The binder covered a patch near the C-terminus of PH0883, a SufBD family iron-sulfur cluster assembly protein from Pyrococcus horikoshii. Most of the patch was helical, with methionine, leucine and alanine side chains set among charged ones, and it extended onto a strand and neighbouring loops. The binder was a nanobody. Every verdict on binding here came from a prediction, and the structures too were computed rather than measured.

Target sequence: MLLNGEDGSMTIKINHVKEYEALVEIYKKEGLDTSLFGNRIAAIIISGDKIIGLNSVPGVKIRGEEVENGVKADIEIADNVKLPFPIHLCTGYLRSEGYQKVIFNIKIGKNSIVKFTSHCIFPYAKDFSHEALTSIKVGENSWVSYEDEHIHGEGVRMISKTEIELNKNARYTGKFSLTKHRAKELKLEMIANLGERSVLELESKVKAVKDDSVEVREVAYLKGAYSRANLKSTVIAFDEARANVVNEAYGFGDYAKGHVECHEIVKGNADVQTVPLLRVKNDKAELTHEASIGRINEAQLMQLMAKGLTDEEATELIIRGLLGEY

Starting nanobody: EVQLVESGGGLVQPGGSLTLSCAASGFTFSKYTLGWYRQAPGKKRELVAGITRGGTTRYMDSVEGRFTISRDNAKNSVYLQMNSLRAEDTAVYYCAAKIFFEPNWDYWGQGTLVTVSS

Here is the predicted structure of the unmutated complex.
Amino acid sequence: MLLNGEDGSMTIKINHVKEYEALVEIYKKEGLDTSLFGNRIAAIIISGDKIIGLNSVPGVKIRGEEVENGVKADIEIADNVKLPFPIHLCTGYLRSEGYQKVIFNIKIGKNSIVKFTSHCIFPYAKDFSHEALTSIKVGENSWVSYEDEHIHGEGVRMISKTEIELNKNARYTGKFSLTKHRAKELKLEMIANLGERSVLELESKVKAVKDDSVEVREVAYLKGAYSRANLKSTVIAFDEARANVVNEAYGFGDYAKGHVECHEIVKGNADVQTVPLLRVKNDKAELTHEASIGRINEAQLMQLMAKGLTDEEATELIIRGLLGEY
Amino acid sequence: EVQLVESGGGLVQPGGSLTLSCAASGFTFSKYTLGWYRQAPGKKRELVAGITRGGTTRYMDSVEGRFTISRDNAKNSVYLQMNSLRAEDTAVYYCAAKIFFEPNWDYWGQGTLVTVSS
């Protein structure tokens, strides 16, 4: 069923009221922003393979289609749209087992300023596979921010692929965070093509514990003159976790400038590999990288515990010190 | 079956000395961080001394210089030498073991009472 929330004659449709309310309660319990369910917020709310809420605002057209095992959504922002509130993308799965596939096609017009707040809500998952395919095309002179914070159960296998196209003077800032919940199996891929004078900022932060397996790949193709990219990946890995992070930047345009940062913190026997791949294809392009690796020291941990901290409190304090965060 | 068994507690006068021992069985002792905790009546349990797998020792401030933790991996034992004992050292003393990167101590002994009194 194709749902259209764009033209203001469509009101939010809430099917399965109890499931919708369950998602709101999970947001509240986890400290996420429940105002995102307000009637002035353009939104698509997904649970399983159903669209359980859909709301539009002037300048934002959201079309959703329920498909086998998931949802496909097209989101279009008109030219000259400057939204005071974020667009809310909620992807829920409230069962313990199964599979979900979600496809988002997002097109932002010219001269627009928008923020997306995205949440994947899988709190009870014990044997669940999630596949997300996202395409984002940003029109000239537009500024997009996209924040993605996840709530996972103990058994999520997630593959997420995002393609970003930035037109002339476009700016995109993206953040992904999975640090408070179990990663288990996580594969993230973000690929961006940058037009003239466009700016990309990507930040990912992942915590891997136990036997978690994490793969992160962030790629910037700096095709346009004066394009700029900053890719930052932070991996915190404990126990027997494995993580592989590849940040790539390709300098094609005149005076293109790219920077890649990789930060890793290790406790226990975790195996983390980070690889910057920088390829300059134009003698007027400049690409740089920075990496840091910190390992939690057993004696330092013991010292803080002898001053009365728990293992978790001492570990967090050491991590903040290694990342320069206070 | 995992066991940590403390011994060596008792009544001692202020300024005296005691050696606590903890015999471990049922796990690979050399792979564990060891510690001594104490708990006085009505007080929180507190880490008195810890010793890493490599033998590095750490102490709470009030016992540093008076207490010495040591381990003997061949005998699967951890010790606490307590010198210059004070009345405020009166407590039940517990030995504990954890894998370094785990947040919680896996194993605890039953405790041995140390009373410092005239």
């Amino acid at each position: 069923m194709l749902l259209n929330g764009e033209d203001g004659s469509m009101t939010i449709k809430i099917n399965h009221v109890k499931e919708y309310e369950a998602l709101v309660e999970i947001y509240k319990k986890e400290g996420l922003d429940t105002s995102l369910f307000g009637n002035r917020i353009a939104a698509i709310i997904i649970s399983g393979d159903k669209i359980i809420g859909l709301n539009s605002v002037p300048g934002v057209k959201i079309r959703g289609e329920e498909v086998e095992n998931g949802v496909k959504a097209d989101i279009e922002i008109a030219d000259n749209v400057k939204l005071p509130f974020p667009i809310h993308l909620c992807t829920g799965y409230l069962r313990s087992e199964g599979y979900q596939k979600v496809i988002f096609n997002i097109k932002i017009g010219k001269n627009s300023i928008v923020k997306f707040t995205s949440h994947c809500i899988f709190p009870y998952a014990k044997d669940f596979s999630h596949e997300a395919l996202t395409s984002i095309k940003v029109g000239e002179n537009s500024w997009v921010s996209y924040e993605d914070e996840h709530i996972h159960g103990e058994g999520v296998r997630m593959i997420s692929k995002t393609e970003i196209e930035l037109n002339k003077n476009a700016r995109y800032t993206g953040k992904f965070s999975l640090t408070k919940h179990r990663a288990k199996e996580l594969k993230l891929e973000m690929i961006a093509n940058l037009g003239e004078r466009s700016v990309l900022e990507l930040e990912s932060k992942v915590k891997a514990v136990k036997d978690d397996s994490v793969e992160v790949r962030e790629v910037a193709y700096l095709k346009g003159a004066y394009s700029r990219a900053n890719l930052k990946s932070t991996v915190i890995a404990f126990d027997e976790a494995r993580a592989n992070v590849v940040n790539e930047a390709y300098g094609f345009g005149d005076y293109a400038k790219g920077h890649v940062e990789c930060h890793e913190i290790v406790k226990g026997n975790a195996d983390v590999q980070t690889v910057p791949l920088l390829r300059v294809k134009n003698d007027k392009a400049e690409l740089t990288h920075e990496a840091s690796i910190g390992r939690i020291n057993e004696a330092q941990l013991m010292q803080l515990m002898a001053k009365g901290l728990t293992d978790e409190e001492a570990t967090e304090l050491i991590i903040r010190g290694l990342l320069g965060e206070y | 079956e995992v066991q940590l068994v403390e011994s060596g507690g008792g009544l001692v006068q202020p300024g005296g000395s005691l050696t606590l021992s903890c015999a471990a069985s049922g796990f690979t002792f050399s792979k564990y961080t060891l510690g001594w905790y104490r708990q006085a009546p009505g007080k929180k349990r507190e880490l008195v001394a810890g010793i890493t797998r490599g033998g590095t020792t750490r102490y709470m401030d009030s016992v540093e210089g008076r207490f010495t933790i040591s381990r003997d991996n061949a005998k699967n034992s951890v010790y606490l030498q307590m010198n210059s004992l004070r009345a405020e050292d009166t407590a039940v003393y517990y030995c504990a073991a954890k894998i370094f990167f785990e947040p919680n101590w896996d194993y605890w002994g039953q405790g041995t009472l140390v009373t410092v009194s005239s």

In the starting design, the binder's Thr33 and Arg53 both engaged target Glu298, while its Asp61 and Lys98 formed salt bridges with target Lys307 and Asp311, respectively. Binder Leu47 and Trp105 lay against target Met305.

## Variant 1: Glu102

Glutamine in place of Glu102, in CDR3, left predicted affinity about the same. The glutamate had sat near target Asp239, a like charge, whereas the neutral glutamine only grazed target Asp239, Lys267 and Asp311. Removing the negative charge was apparently not enough to matter, and the starting design was kept.

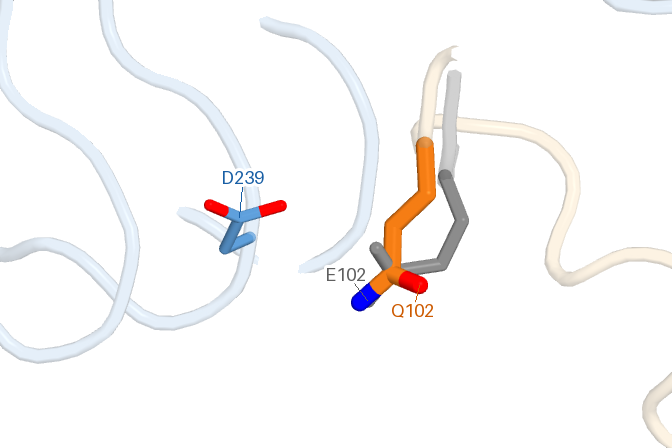
Glutamine (orange) in place of binder Glu102 (gray), with target Asp239 in blue. Each close-up shows one of several predicted models, with close polar atoms joined by dashes; some don't hold up in repeat predictions, and the text doesn't count them.

## Variant 2: Arg53

With histidine in place of Arg53, in CDR2, computed binding went down sharply. Arginine had held target Glu298 through both a salt bridge and a backbone hydrogen bond, and the mutant could not be placed reliably on the target. Histidine, shorter and mostly uncharged, probably could not sustain that pairing. Arg53 stayed.

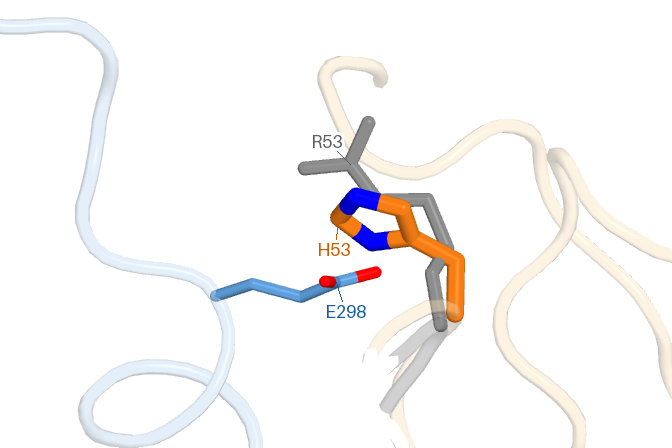
Histidine in place of binder Arg53, with target Glu298 and the earlier binder superimposed.

## Variant 3: Phe101

Valine in place of Phe101, in CDR3, made little difference to predicted affinity. The ring had rested on target Lys267 and Gly268, while the smaller valine reached only Lys267. Binder Phe100 picked up a contact with that lysine, perhaps compensating, and binder Arg58 lost its hydrogen bond to target Gln303. The mutation was not kept.

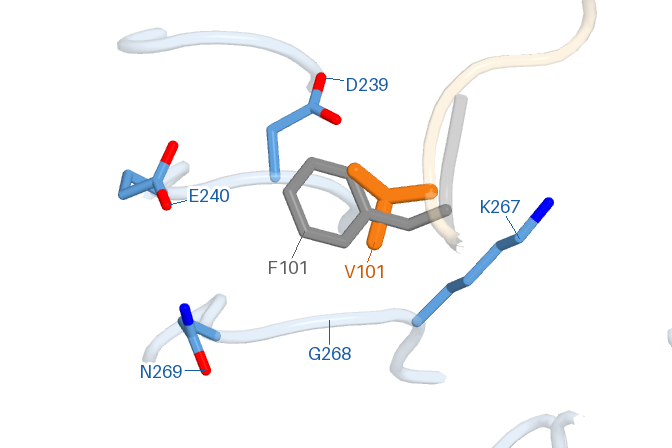
Valine in place of binder Phe101, near target Asp239, Lys267 and Gly268.

## Variant 4: Glu102

Arginine in place of Glu102 increased predicted affinity. The like-charge pairing with target Asp239 was gone, although arginine only brushed that residue and target Asp311. Since neutral glutamine had not helped, the gain plausibly came from bringing a positive charge near these acidic groups. This variant became the best design so far.

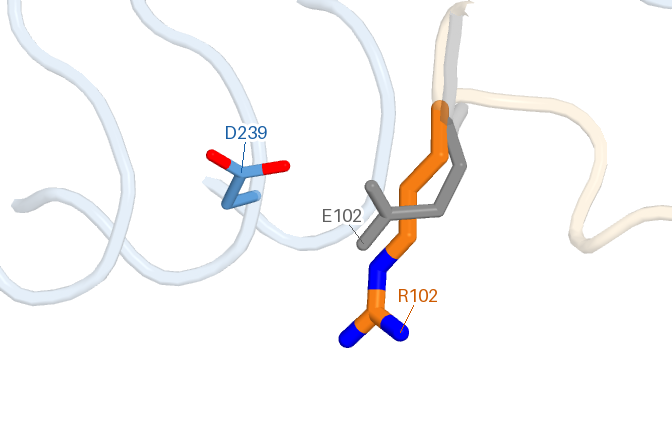
Arginine in place of binder Glu102, beside target Asp239.

## Variant 5: Phe101

When tryptophan was put in place of Phe101, computed binding held roughly level. In the Arg102 design, phenylalanine had touched target Asp239, Lys267 and Gly268 and made a backbone hydrogen bond to Lys267. Tryptophan preserved that bond and the packing on Lys267 and Gly268, trading Asp239 for target Asn269. Elsewhere, binder Arg58 lost its hydrogen bond to target Gln303, and binder Pro103 left target Asp311. The larger ring seemed to offer no net benefit and was not retained.

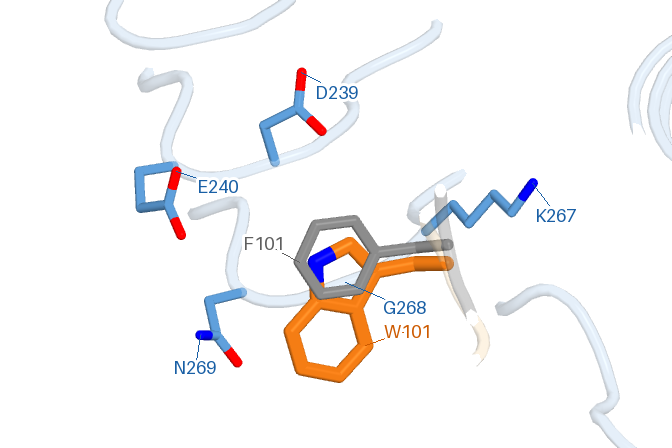
Tryptophan in place of binder Phe101, with target Asp239, Lys267, Gly268 and Asn269.

## Variant 6: Phe100

Tyrosine in place of Phe100, in CDR3, gave essentially unchanged predicted affinity. Phenylalanine had lain against target Glu298 and Leu301, but the more polar tyrosine kept only Glu298. The binder's Arg58 and Pro103 lost the same interactions as in the previous variant. The contacts did not explain why these losses cost so little. Phe100 remained.

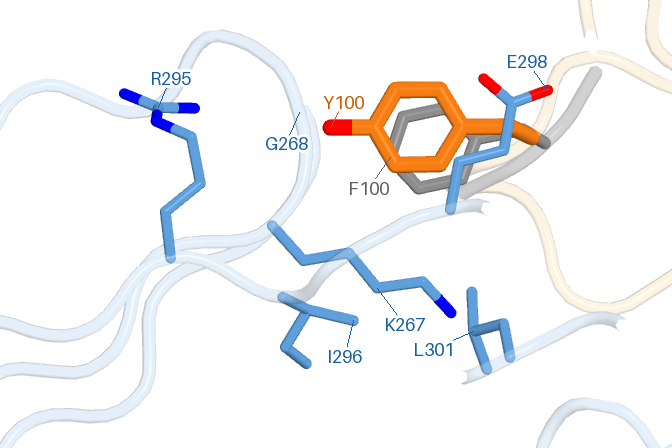
Tyrosine in place of binder Phe100, among target Lys267, Ile296, Glu298 and Leu301.

## Variant 7: Phe101

Valine in place of Phe101, this time alongside Arg102, decreased predicted affinity. Valine still met target Lys267 but gave up the backbone hydrogen bond to it, along with the contacts to target Asp239 and Gly268. New interactions from binder Arg58 and Phe100 did not make up the difference. The same mutation had been harmless in the starting design, possibly because phenylalanine had less to lose there. It was dropped.

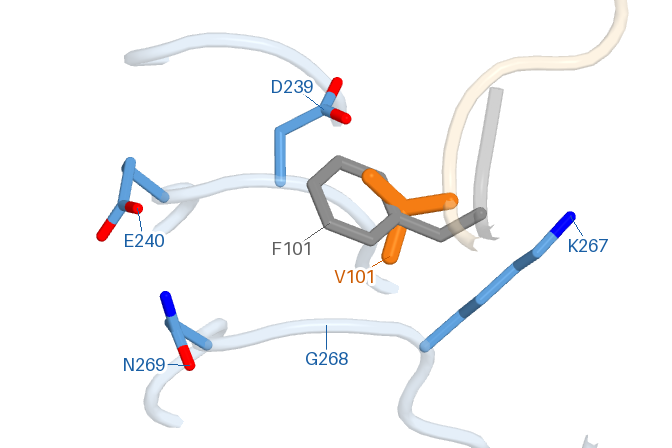
Valine in place of binder Phe101, with target Asp239, Glu240, Lys267, Gly268 and Asn269.

## Variant 8: Phe101

With tyrosine in place of Phe101, computed binding went up slightly. Tyrosine no longer touched target Asp239, but it kept the packing on target Lys267 and Gly268 and the backbone bond to Lys267, and it added a hydrogen bond to target Asn269. An aromatic ring bearing a hydroxyl may have suited this polar edge of the site. Tyr101 joined Arg102 in the best design so far.

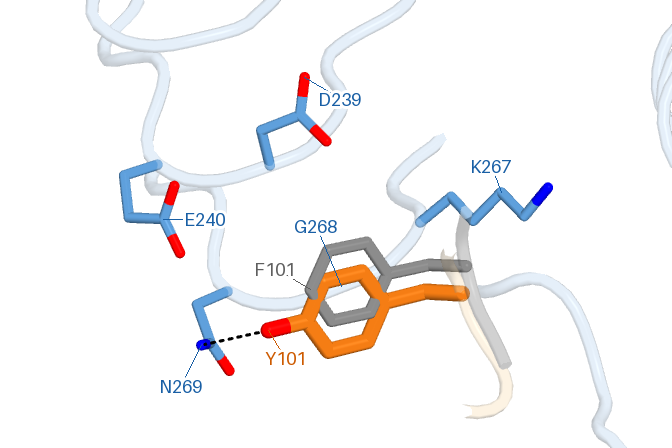
Tyrosine in place of binder Phe101, near target Lys267, Gly268 and Asn269.

## Variant 9: Lys98 and Phe100

Two CDR3 mutations, tyrosine in place of Lys98 and tryptophan in place of Phe100, together caused a large decrease in predicted affinity. Lysine had formed a salt bridge with target Asp311, and phenylalanine had contacted target Glu298 and Leu301. The variant had no dependable binding position. Loss of the salt bridge was a plausible cause, but the two mutations were not tested separately, and the pair was discarded.

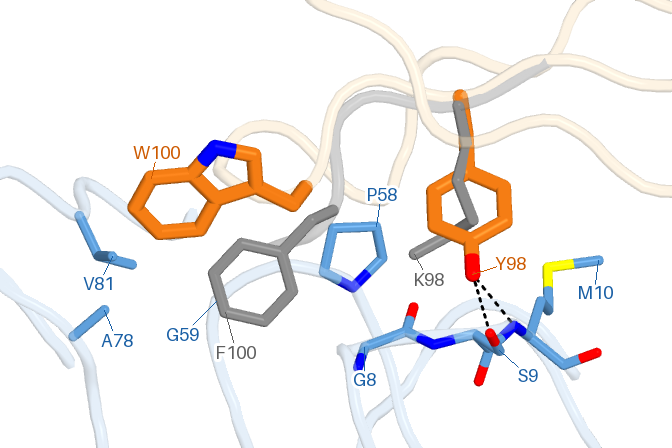
Tyrosine in place of binder Lys98 and tryptophan in place of Phe100, with target Met10, Pro58 and Val81 and the earlier binder superimposed.

## Variant 10: Leu34 and Phe100

Methionine in place of Leu34, in CDR1, combined with lysine in place of Phe100, sent computed binding far down. Leucine had made only glancing contact with target Met302, whereas phenylalanine had packed against target Glu298 and Leu301. The new complex was too uncertain for its contacts to be read. A charged chain may have been a poor substitute for a ring beside nonpolar Leu301, though the methionine could also have contributed. Neither mutation was carried forward.

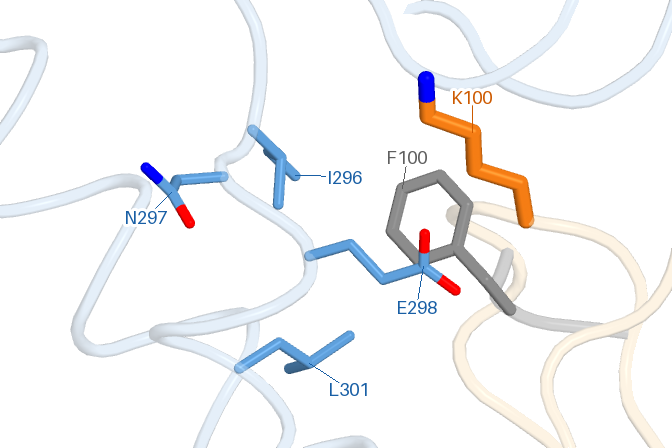
Lysine in place of binder Phe100, with target Ile296, Asn297, Glu298 and Leu301.

## Variant 11: Arg58 and Phe100

Valine in place of Arg58, in CDR2, combined with tryptophan in place of Phe100, increased predicted affinity. Valine kept arginine's contacts with target Met302 and Gln303 and added Ala306. Tryptophan retained target Glu298 and Leu301 while spreading onto Lys267, Gly268 and Ile296, and binder Trp105 gained contact with target Met302. Broader nonpolar packing was a likely explanation, though neither mutation could be credited alone. Both entered the best design so far. The result also suggested that Tyr98 had been the greater problem in variant 9.

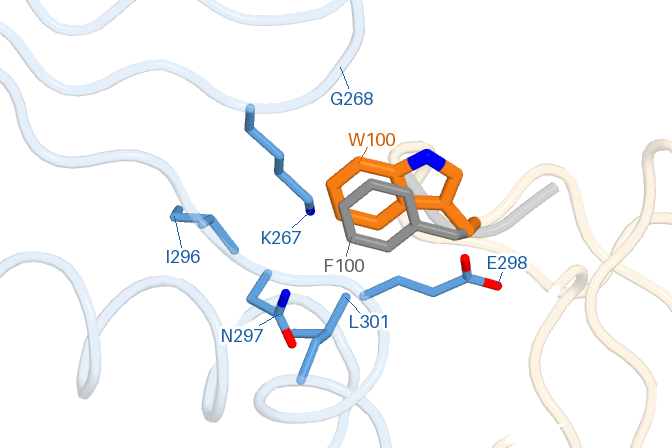
Tryptophan in place of binder Phe100, among target Lys267, Gly268, Ile296, Glu298 and Leu301.

## Variant 12: Pro103

Asparagine in place of Pro103, in CDR3, brought computed binding down a little. Proline had rested against target Glu312, whereas asparagine only skimmed target Lys267 and Asp311. Although binder Tyr101 gained packing on target Glu240 and Asn269, the lost contact, or the loss of proline's rigidity in the loop, may have counted for more. Pro103 was retained.

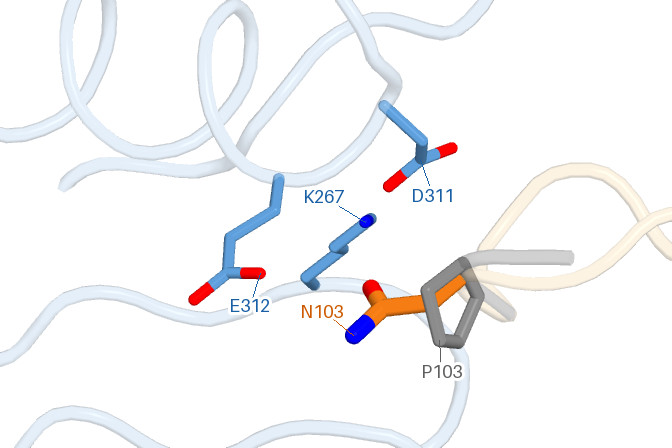
Asparagine in place of binder Pro103, with target Lys267, Asp311 and Glu312.

## Variant 13: Thr52 and Val58

With glutamate in place of Thr52 and arginine in place of Val58, both in CDR2, predicted affinity decreased steeply. Threonine had sat against target Glu298 and Ala299, and valine against target Met302, Gln303 and Ala306. No trustworthy arrangement emerged for the mutant. Earlier designs had accommodated Arg58, so repulsion between the new glutamate and target Glu298 seemed the likelier cause, although it was not isolated. Both mutations were rejected.

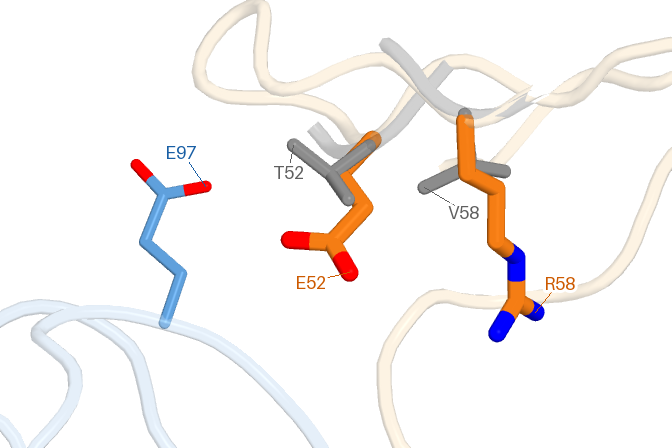
Glutamate in place of binder Thr52 and arginine in place of Val58, with target Glu97 and the earlier binder superimposed.

## Variant 14: Tyr101

Threonine in place of Tyr101 made computed binding go down. In the best design so far, tyrosine had packed against target Asp239, Lys267 and Gly268, with a hydrogen bond to target Glu240 and a backbone bond to Lys267. Threonine kept only the packing on Lys267, much as valine had, so a hydroxyl without the ring's reach appeared insufficient. Tyr101 stayed.

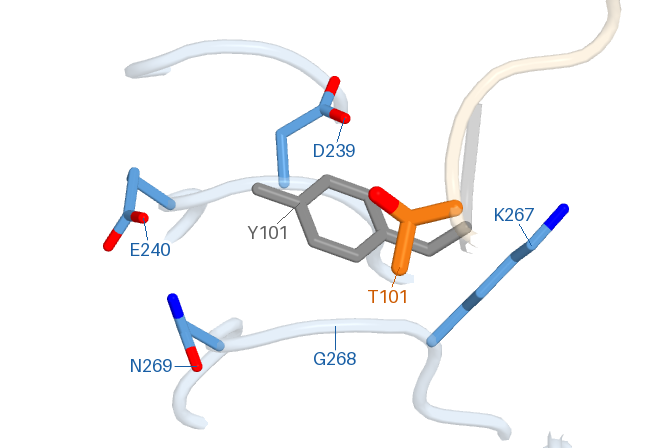
Threonine in place of binder Tyr101, with target Asp239, Glu240, Lys267 and Gly268.

## The resulting design

The best design overall was variant 11, carrying valine in place of Arg58, tryptophan in place of Phe100, tyrosine in place of Phe101 and arginine in place of Glu102. Its computed binding was far above that of the starting design, and its interface was predicted with moderate confidence.

Final nanobody: EVQLVESGGGLVQPGGSLTLSCAASGFTFSKYTLGWYRQAPGKKRELVAGITRGGTTVYMDSVEGRFTISRDNAKNSVYLQMNSLRAEDTAVYYCAAKIWYRPNWDYWGQGTLVTVSS

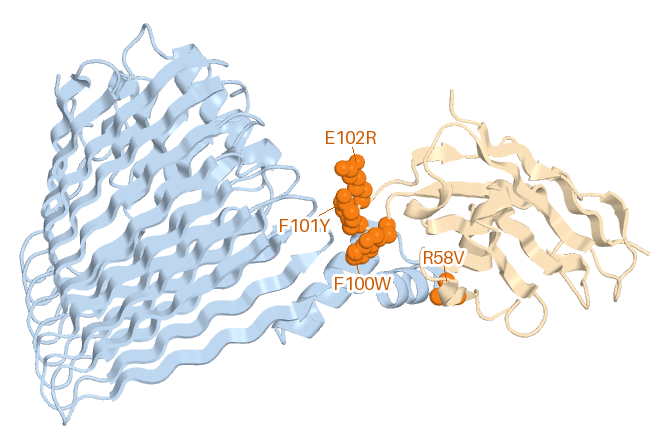
The whole final complex, with the target in pale blue, the binder in pale orange and the side chains that differ from the start as orange spheres.

## What the predictions favored

On the target's helical face, the predictions favored a binder that surrounded Glu298 with its own Thr33, Thr52 and positively charged Arg53. They also favored nonpolar cover nearby, with compact Val58 and broad, aromatic Trp100 introduced as a pair. Binder Leu47 and Trp105 covered target Met305, and binder Asp61 paired with target Lys307, though these three positions were never varied.

In the rest of CDR3, the preferred design kept Lys98 opposite target Asp311 and Pro103 against target Glu312. Binder position 102 did best with a positive charge, and its arginine formed a salt bridge with target Glu240 in the final model. With that arginine present, position 101 called for an aromatic ring over target Lys267 and Gly268, with tyrosine narrowly ahead.

The predictions argued against histidine at binder position 53, small branched residues at 101 alongside Arg102 and, mildly, asparagine at 103. On the less certain evidence of paired mutations, they also argued against an acid at 52, a lysine at 100 and giving up the positive charge at 98.